# Antibody substitutions at a helical face of ATP synthase subunit delta

A lone phenylalanine was the only aromatic residue in the site studied here, a largely helical, acid-rich face of ATP synthase subunit delta from Gammaproteobacteria. The binder was an antibody Fv. All structures and binding outcomes below were computed, not measured.

Target sequence: MAELTTVARPYAKAAFEHAMAENALSSWSDMIDFAAAVVADKQMKSLLSSPHLTHEQQRDAMLKVCEGKLDAQGQNFIKLLSQNHRLLVLPQIADIFEHLKAEFEKTVDARITSAAELTAEQQDKLKQKLALKLGRQVNIEVKIDADLLGGLVIEAEDMVIDGSVRGKLAKLSETLKV

Starting design: VH: EVKLLESGPGLVQPSQTLSLTCTVSGFSLTSYGVSWVRQPPGKGLEWIAAIWYDGGKDYNSALKSRLSINRDTSKSQVFLKMNSLQTEDTAIYFCTRTIKYGGFSYWGPGTMVTVSS VL: DIQMTQSPPSLSASLGDKVTITCQASQDVSAILAWYQQKPGKAPRQLIRYVDYLLLGTPSRFSGSGSGRDFSFSISNVASEDIASYYCLQAFSPWTFGAGTKLEIK

Here is the predicted structure of the unmutated complex.
Amino acid sequence: MAELTTVARPYAKAAFEHAMAENALSSWSDMIDFAAAVVADKQMKSLLSSPHLTHEQQRDAMLKVCEGKLDAQGQNFIKLLSQNHRLLVLPQIADIFEHLKAEFEKTVDARITSAAELTAEQQDKLKQKLALKLGRQVNIEVKIDADLLGGLVIEAEDMVIDGSVRGKLAKLSETLKV
Amino acid sequence: EVKLLESGPGLVQPSQTLSLTCTVSGFSLTSYGVSWVRQPPGKGLEWIAAIWYDGGKDYNSALKSRLSINRDTSKSQVFLKMNSLQTEDTAIYFCTRTIKYGGFSYWGPGTMVTVSS
Amino acid sequence: DIQMTQSPPSLSASLGDKVTITCQASQDVSAILAWYQQKPGKAPRQLIRYVDYLLLGTPSRFSGSGSGRDFSFSISNVASEDIASYYCLQAFSPWTFGAGTKLEIK
């Protein structure tokens, strides 16, 4: 149980980050949930556990049963899991994905203090990077402070991400000690 | 925190139309579906209708001709209408957050609807 | 529509017993089957997803099994807090609950 969850987590996180970047969390949730139920079937478990079948045969069986339920990226995810012998942890992947999606809905307000003006494109990229780093939806408010040495300071709830030149060097030095 | 709360008229007469509202918080209606499930007194659970994250709808086939489900995503509300009420429609009506293949993960407390002349 | 036949409609058990509830689907549901607990006066709670996957907070004395059309749910070492009604749900093709099983402790 705990070992299966540990193995599943990287795949769930990778799928979540992809789906978040594509604004497709709900459609990916549907695909992963269907695939998780399919591998929970007793006959499918036996097929996926068989030492007499190749990865390709197991992959093809999964894709056949999931026909019409997976888009091209969902099919690629199944292929990746098959290649890495991880099809049987799909129930754990589904559970972790659902948790990550639920946490994403808890929006975070971020204040950004910047040395220079940010274009709308730059703000969107920053919002996307923050959402990815925090695993949460992010609202940003930008203020300009020419007195910064350079870069940005980001404040989100209890967290301060100091991307200023001086702060960044101090944080990097501290992180490398660990 | 995920919450769902049903509201409705309580007592209605036969042949009238039932209007129920589910108000949700802690999640977006564009991220999760919502279903209505009813339970007559002393009896089991019956799924009635769902509206999905993309606005798609599904209805219990036996009730479909009398049902309409809609939502207002900006107000975080889901609405159920049921026409031509009969005494057999007396039940507790629950709304529930629904994942298409994952089932019903969060439930409201339910609202009692009594259909009586 | 997929019919779900759940049995028995009621059970009476002593503390520490093992009880088993069954559900039979009218067609294959691709293991998209869940089990719910409803305590008196409360909304239902999902215990098990995908036939046998215990959700967080579900005690390990609860279990599910089955494939195809035939599914079972068991409680080992029945405790007083297990007094409830239990329902299966197929979520493969717009959802059908079983009729329910009321568990009482003698």

Numbering runs sequentially along each chain and follows no antibody scheme. Binder residues are marked heavy-chain or light-chain, and all others belong to the target. Each candidate was built on the current lead, initially the starting design, and compared with it.

## The heavy-chain loops and the contacts around E98 and E105

The first candidate combined heavy-chain S31->F, Y53->E and Y101->L. The serine had hydrogen-bonded to E105 and made backbone hydrogen bonds with S26 and K101. Heavy-chain Y53 had rested on S26, while heavy-chain Y101 had lain across D30, D33 and F34 and hydrogen-bonded to K69. With these substitutions, the binder was expected to bind far less tightly. No reliable pose emerged. Removing hydroxyls and adding an acid near D30 could both have hurt, but the effects could not be separated.

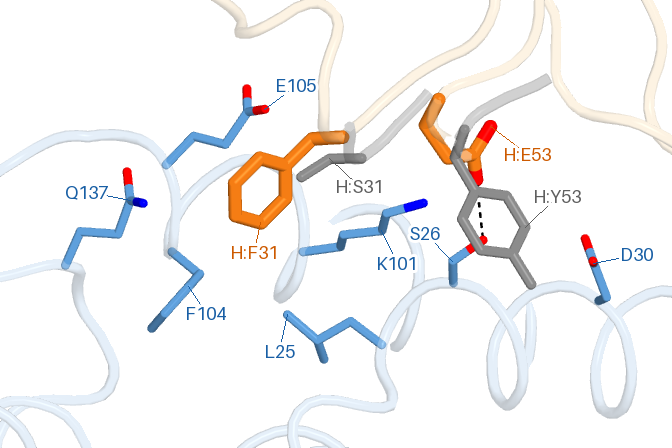
Heavy-chain S31->F and Y53->E near S26, D30, K101 and E105, with old side chains in gray, new ones in orange and target residues in blue. In every panel, a dashed line is a polar contact in that particular model; a bond that most other predictions lack is treated as absent in the text.

Next, heavy-chain Y32->S was paired with light-chain R49->G. The tyrosine had leaned against K101 and E105, and the arginine, a framework residue, had formed a salt bridge with E98. Relative to the current lead, the pair seemed to strongly disfavor complex formation. The complex could not be modelled with confidence, perhaps because both replacements were too short to reach the former partners.

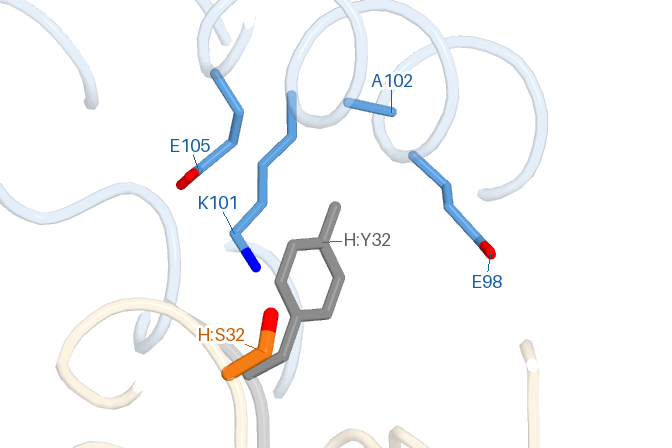
Heavy-chain Y32->S, laid onto the earlier design's pose, beside E98, K101 and E105.

Another candidate carried heavy-chain F27->W and Y53->F with light-chain Y53->F. Heavy-chain F27 had only grazed E105, and heavy-chain Y53 had met S26. Light-chain Y53 had covered P91, Q92 and D95, hydrogen-bonding to the last. Predicted target binding was greatly diminished. Both new phenylalanines kept their packing, but the hydrogen bond to D95 disappeared and the tryptophan found no stable partner. Heavy-chain S28 also lost its backbone bond to E105, and light-chain F92 left F34. The missing hydroxyl at D95 was one plausible cause, as was disturbance of CDR-H1 by the larger ring.

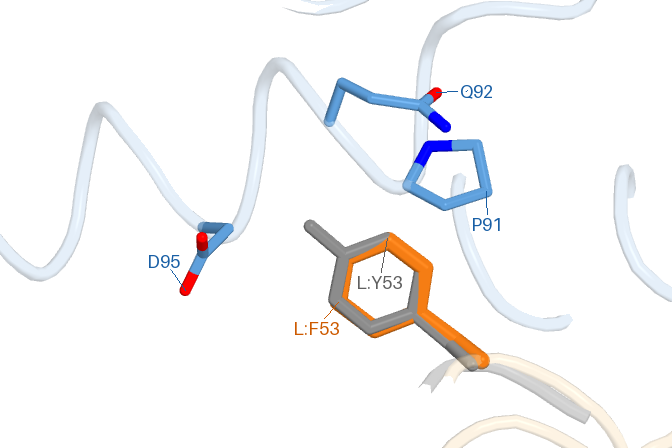
Light-chain Y53->F against P91, Q92 and D95.

Heavy-chain S31->E, tested alone, replaced the serine that bonded with S26, K101 and E105. The binder was expected to bind less tightly. The glutamate retained only the backbone bond to S26. Heavy-chain Y32 and R97 picked up polar contacts with E105, but heavy-chain S28 lost its own, and packing at D33 and F34 thinned. The likely problem was that a small hydrogen-bond donor had become a longer side chain with the same charge as E105.

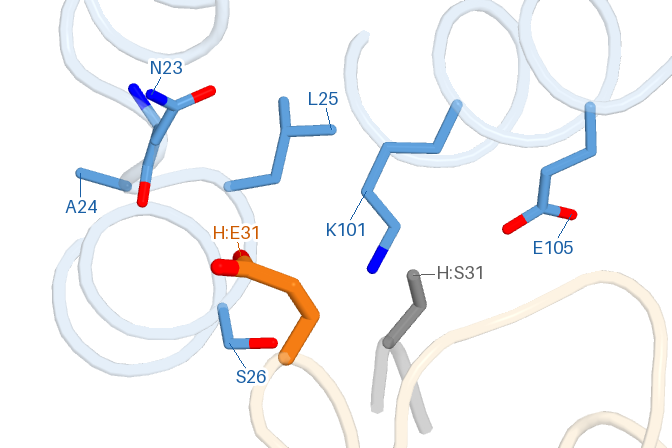
Heavy-chain S31->E near S26, K101 and E105.

Heavy-chain Y32->L and Y53->T then removed the rings lying against K101 and E105 and against S26, respectively. Together they seemed to leave complex formation essentially unaffected. The leucine still met K101, whereas the threonine only brushed S26. Heavy-chain S28 and S31 lost their backbone bonds to the target, while heavy-chain R97 gained a salt bridge with E105 that may have compensated. Neither ring appeared essential.

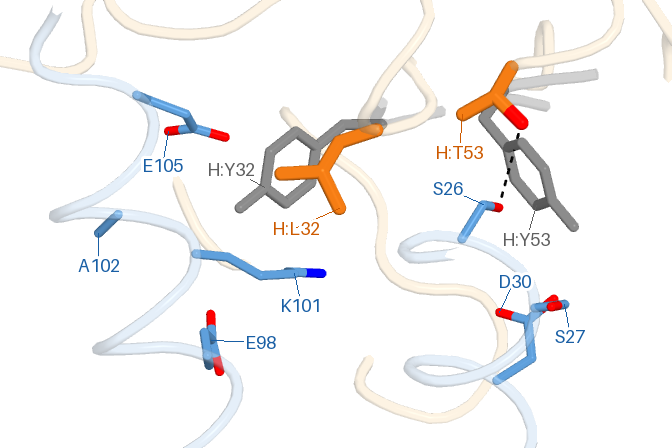
Heavy-chain Y32->L and Y53->T with S26, D30, K101 and E105.

Heavy-chain S105->R lengthened a CDR-H3 residue that had scarcely reached E98. Predicted target binding was preserved. The arginine formed salt bridges with D95 and E98, and heavy-chain S28 lost its backbone bond to E105. The new ion pairs brought no net gain, possibly because they barely repaid the cost of displacing water and ordering a flexible side chain.

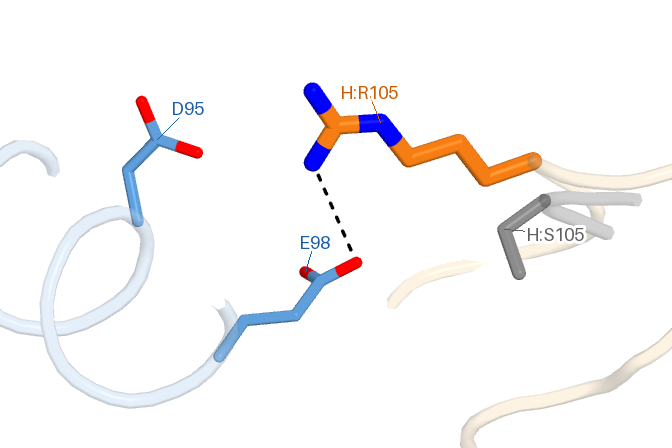
Heavy-chain S105->R beside D95 and E98.

Light-chain R49->S changed only the framework arginine paired with E98. With this substitution, the binder was expected to bind far less tightly, and it had no dependable pose. Here the loss could be assigned to one position. Together with the earlier glycine variant, it suggested that a long, positive side chain was needed opposite this acidic helix.

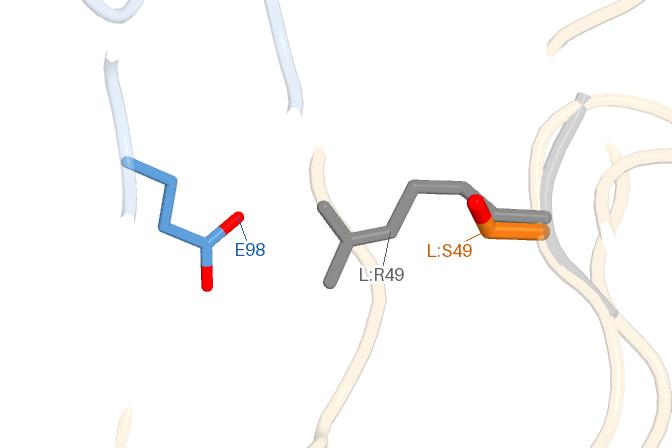
Light-chain R49->S, laid onto the earlier design's pose, opposite E98.

## The helix from S26 to D41

Heavy-chain Y53->R and Y101->F altered the tyrosine on S26 and the one that spanned D30, D33 and F34 and bonded to K69. Relative to the current lead, they seemed to strongly disfavor complex formation. No trustworthy pose was obtained. Both replacements of heavy-chain Y101 had now accompanied this result, hinting that the tyrosine mattered, although heavy-chain Y53 had changed each time too.

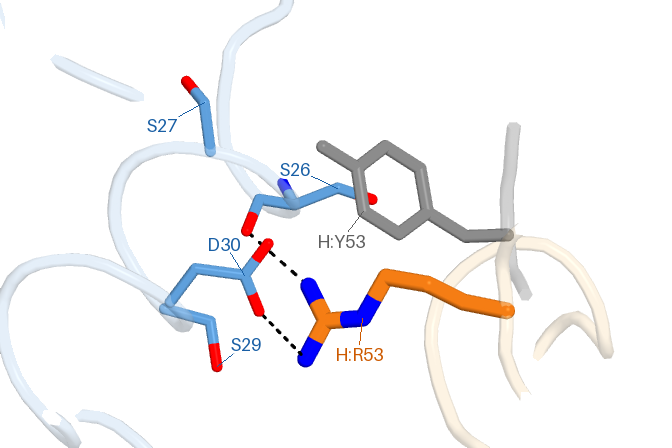
Heavy-chain Y53->R near S26, S27, S29 and D30.

The next candidate joined heavy-chain S28->H with light-chain S30->L. The heavy-chain serine had made a backbone hydrogen bond with E105, and the light-chain serine had been in marginal contact with A37 and V38. Predicted target binding was enhanced. The histidine kept the backbone bond, the leucine settled against F34, and light-chain A31 gained contact with A40. Better burial of this nonpolar patch was a reasonable explanation, though neither substitution was tested alone. Both were carried forward in the new lead.

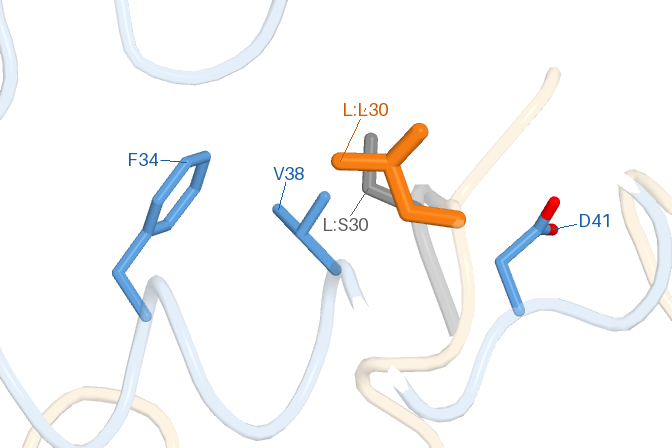
Light-chain S30->L near F34, V38 and D41.

Heavy-chain Y53->H, R97->Y and I99->G followed. The tyrosine had rested on S26, the arginine had lacked a consistent partner, and the isoleucine had lain against E98. The binder was expected to bind about as tightly as before. The histidine kept S26 and added a hydrogen bond to D30, while the new tyrosine and glycine only skimmed E105 and D30, respectively. Heavy-chain T30 gained a backbone bond to S26, but heavy-chain K100 left D30 and heavy-chain Y101 lost D33 and K69. Gains and losses apparently balanced, so the K69 bond was not indispensable here. The current lead was retained.

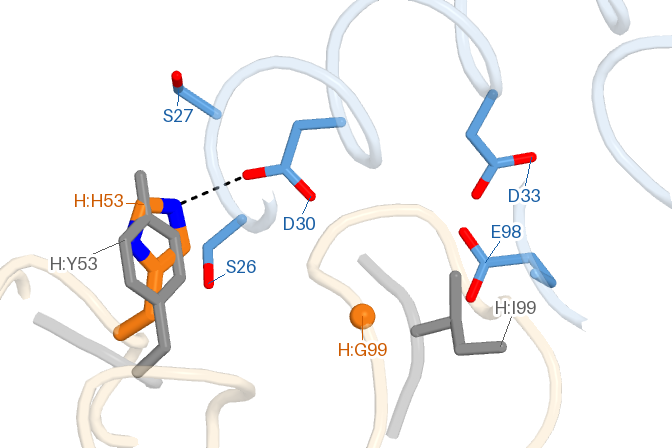
Heavy-chain Y53->H and I99->G with S26, D30, D33 and E98.

## CDR-L2 and the neighboring helices

Heavy-chain Y53->F, at the S26 contact, was then combined with light-chain Y50->T. The light-chain tyrosine had bridged two helices, hydrogen-bonding to D33 and touching A36, A37, P91 and A94. The pair seemed to disfavor complex formation relative to the current lead. The phenylalanine met S26 and S27, but the threonine reached only A37. The salt bridge from light-chain R49 to E98 also went, despite new heavy-chain contacts with E98 and Q137. Threonine was probably too small to fill the space between the helices, although the phenylalanine may have shared responsibility.

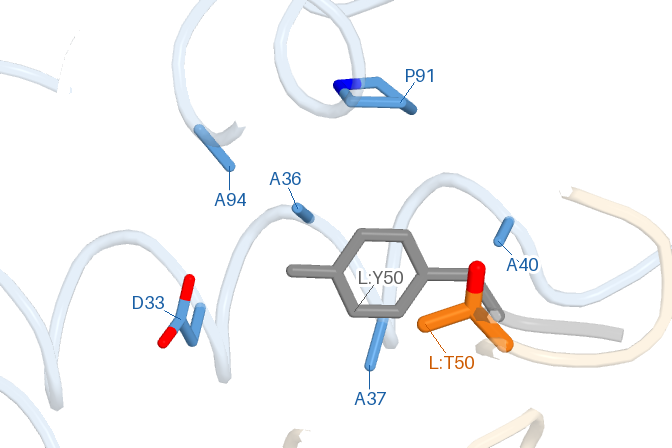
Light-chain Y50->T among D33, A36, A37, P91 and A94.

Light-chain D52->Y and Y53->F replaced an aspartate paired with K45 and the tyrosine that covered P91, Q92 and D95. Predicted target binding was diminished. The new tyrosine lay against A40 in place of the salt bridge, and the phenylalanine again kept its packing without the hydrogen bond to D95. Both candidates lacking that hydroxyl had fared worse, which suggested that it was useful but did not isolate its effect.

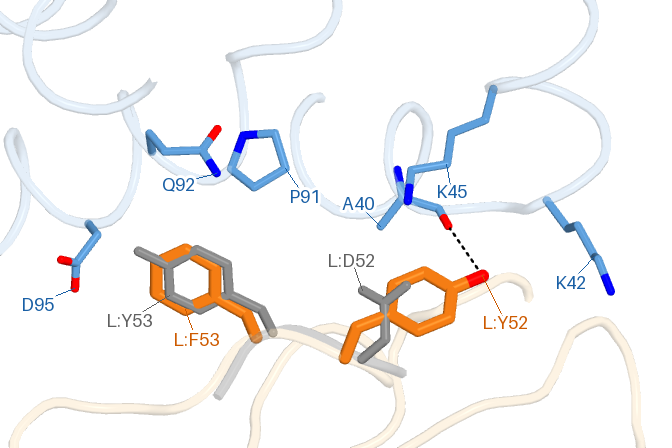
Light-chain D52->Y and Y53->F with A40, K45, P91, Q92 and D95.

## CDR-H3 and the light-chain contacts from F34 to K45

Heavy-chain I99->R changed the isoleucine lying against E98. With this substitution, the binder was expected to bind more tightly. The arginine kept that packing and formed salt bridges with both D33 and E98. Heavy-chain Y32 and R97 also engaged E98, while light-chain R49 gave up its bridge to that residue and heavy-chain K100 drew back from D30. A positive charge between acids on two helices probably suited the location better than a hydrocarbon did. This candidate became the current lead.

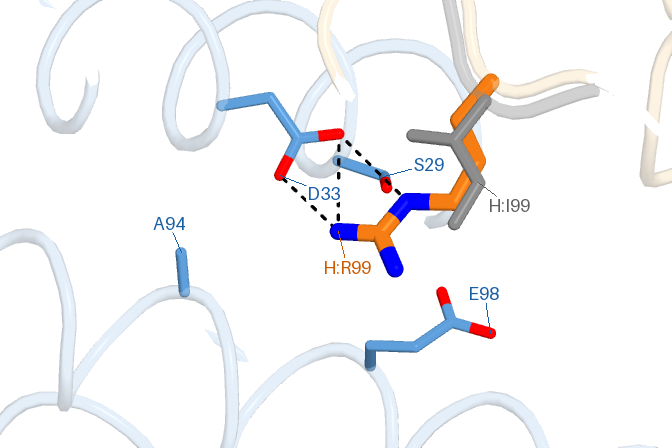
Heavy-chain I99->R between D33 and E98.

Heavy-chain K100->H was next paired with light-chain I32->Q. The lysine had by now only grazed D30, and the isoleucine had sat against F34 and A37. The pair seemed to disfavor complex formation. The histidine and heavy-chain Y53 both gained hydrogen bonds to D30, but the glutamine touched only A37. A polar amide was likely a poor cover for F34, though removing a positive charge near an acidic surface could also have contributed.

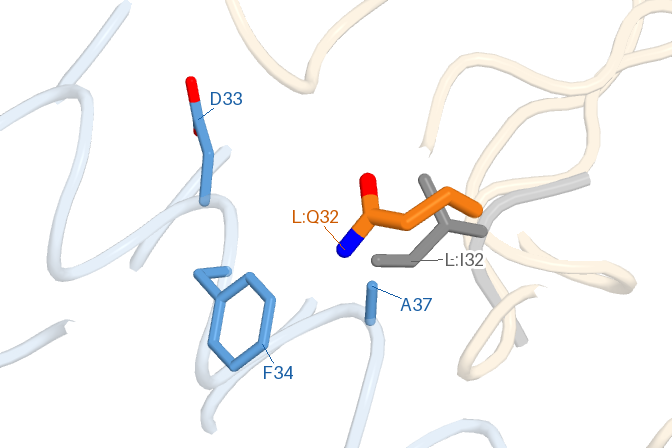
Light-chain I32->Q beside D33, F34 and A37.

Another candidate combined heavy-chain G102->A and S105->D with light-chain I32->L. The glycine had brushed D33, the serine had had no lasting target contact, and the isoleucine had met F34 and A37. Predicted target binding was enhanced. The alanine remained marginal, the leucine kept both nonpolar contacts, and the aspartate sat close to the like charge of E98. Light-chain Y50 shifted its hydrogen bond to the backbone of D33, and light-chain Y53 left Q92. These contacts did not explain the gain; a better leucine fit or a stiffer CDR-H3 was possible. All three substitutions entered the current lead.

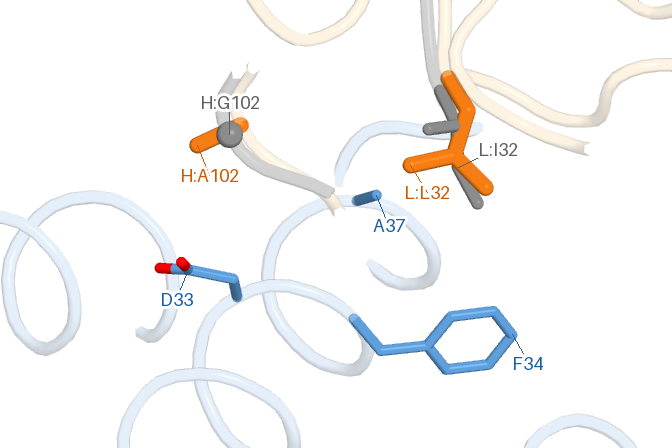
Light-chain I32->L and heavy-chain G102->A near D33, F34 and A37.

Light-chain D52->S shortened the aspartate that formed a salt bridge with K45. The binder was expected to bind just as tightly, and the current lead was kept. The serine made no persistent contact, and light-chain Y50 lost its bond to the D33 backbone. The K45 bridge therefore seemed to contribute little. By inference, the earlier loss with light-chain D52->Y and Y53->F owed more to the added bulk or the missing hydroxyl.

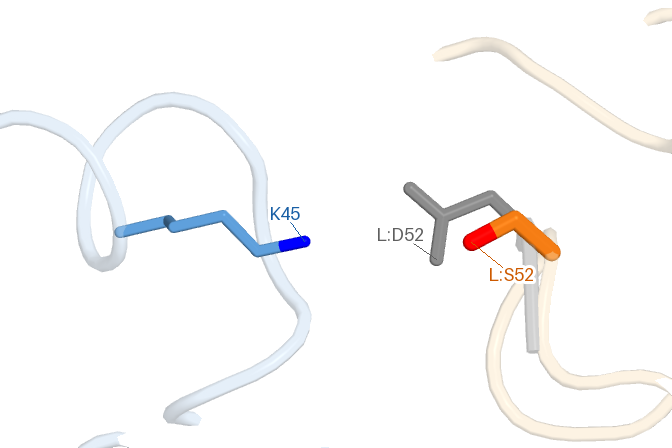
Light-chain D52->S opposite K45.

## The resulting interface

The best design carried heavy-chain S28->H, I99->R, G102->A and S105->D with light-chain S30->L and I32->L. It was predicted to bind far better than the starting design, with a confidently modelled interface.

Final design: VH: EVKLLESGPGLVQPSQTLSLTCTVSGFHLTSYGVSWVRQPPGKGLEWIAAIWYDGGKDYNSALKSRLSINRDTSKSQVFLKMNSLQTEDTAIYFCTRTRKYAGFDYWGPGTMVTVSS VL: DIQMTQSPPSLSASLGDKVTITCQASQDVLALLAWYQQKPGKAPRQLIRYVDYLLLGTPSRFSGSGSGRDFSFSISNVASEDIASYYCLQAFSPWTFGAGTKLEIK

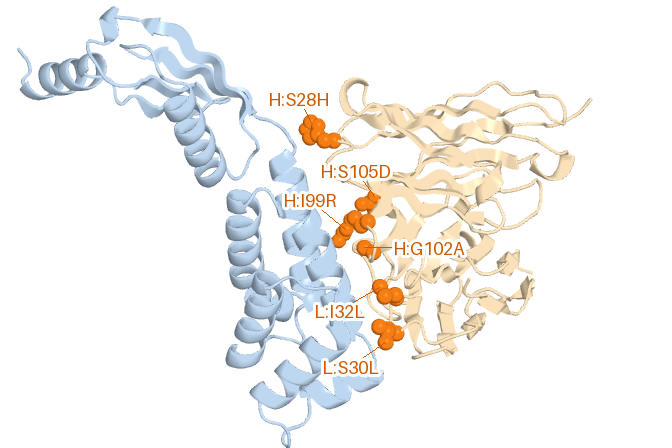
The whole final complex, with the target in pale blue, the binder in pale orange and side chains that differ from the start as orange spheres.

## What the target favored

The predictions favored well-placed positive charge against the acidic helices. The clearest cases were arginine at heavy-chain 99, between D33 and E98, and at light-chain 49, which paired with D95 in the final design. Heavy-chain R97 added to the grip on E98. Not every ion pair counted, since arginine at heavy-chain 105 added nothing and the bridge to K45 was dispensable.

Around F34 and A37, the predictions favored aliphatic side chains, notably leucine at light-chain 32. Leucine at light-chain 30 also arrived with a gain, although its F34 contact did not persist in the final model. Tyrosines at heavy-chain 101 and light-chain 50 and 53 combined broad packing with hydrogen bonds and appeared worth keeping, on evidence from combined substitutions. Heavy-chain 31 suited a small donor such as serine, whereas heavy-chain 32 tolerated leucine and heavy-chain 53 tolerated threonine or histidine.

The predictions argued most directly against shortening light-chain R49 or placing an acid at heavy-chain 31, beside E105. Less directly, they argued against a polar residue over F34, a small one in place of light-chain Y50, and loss of the hydroxyl that reached D95.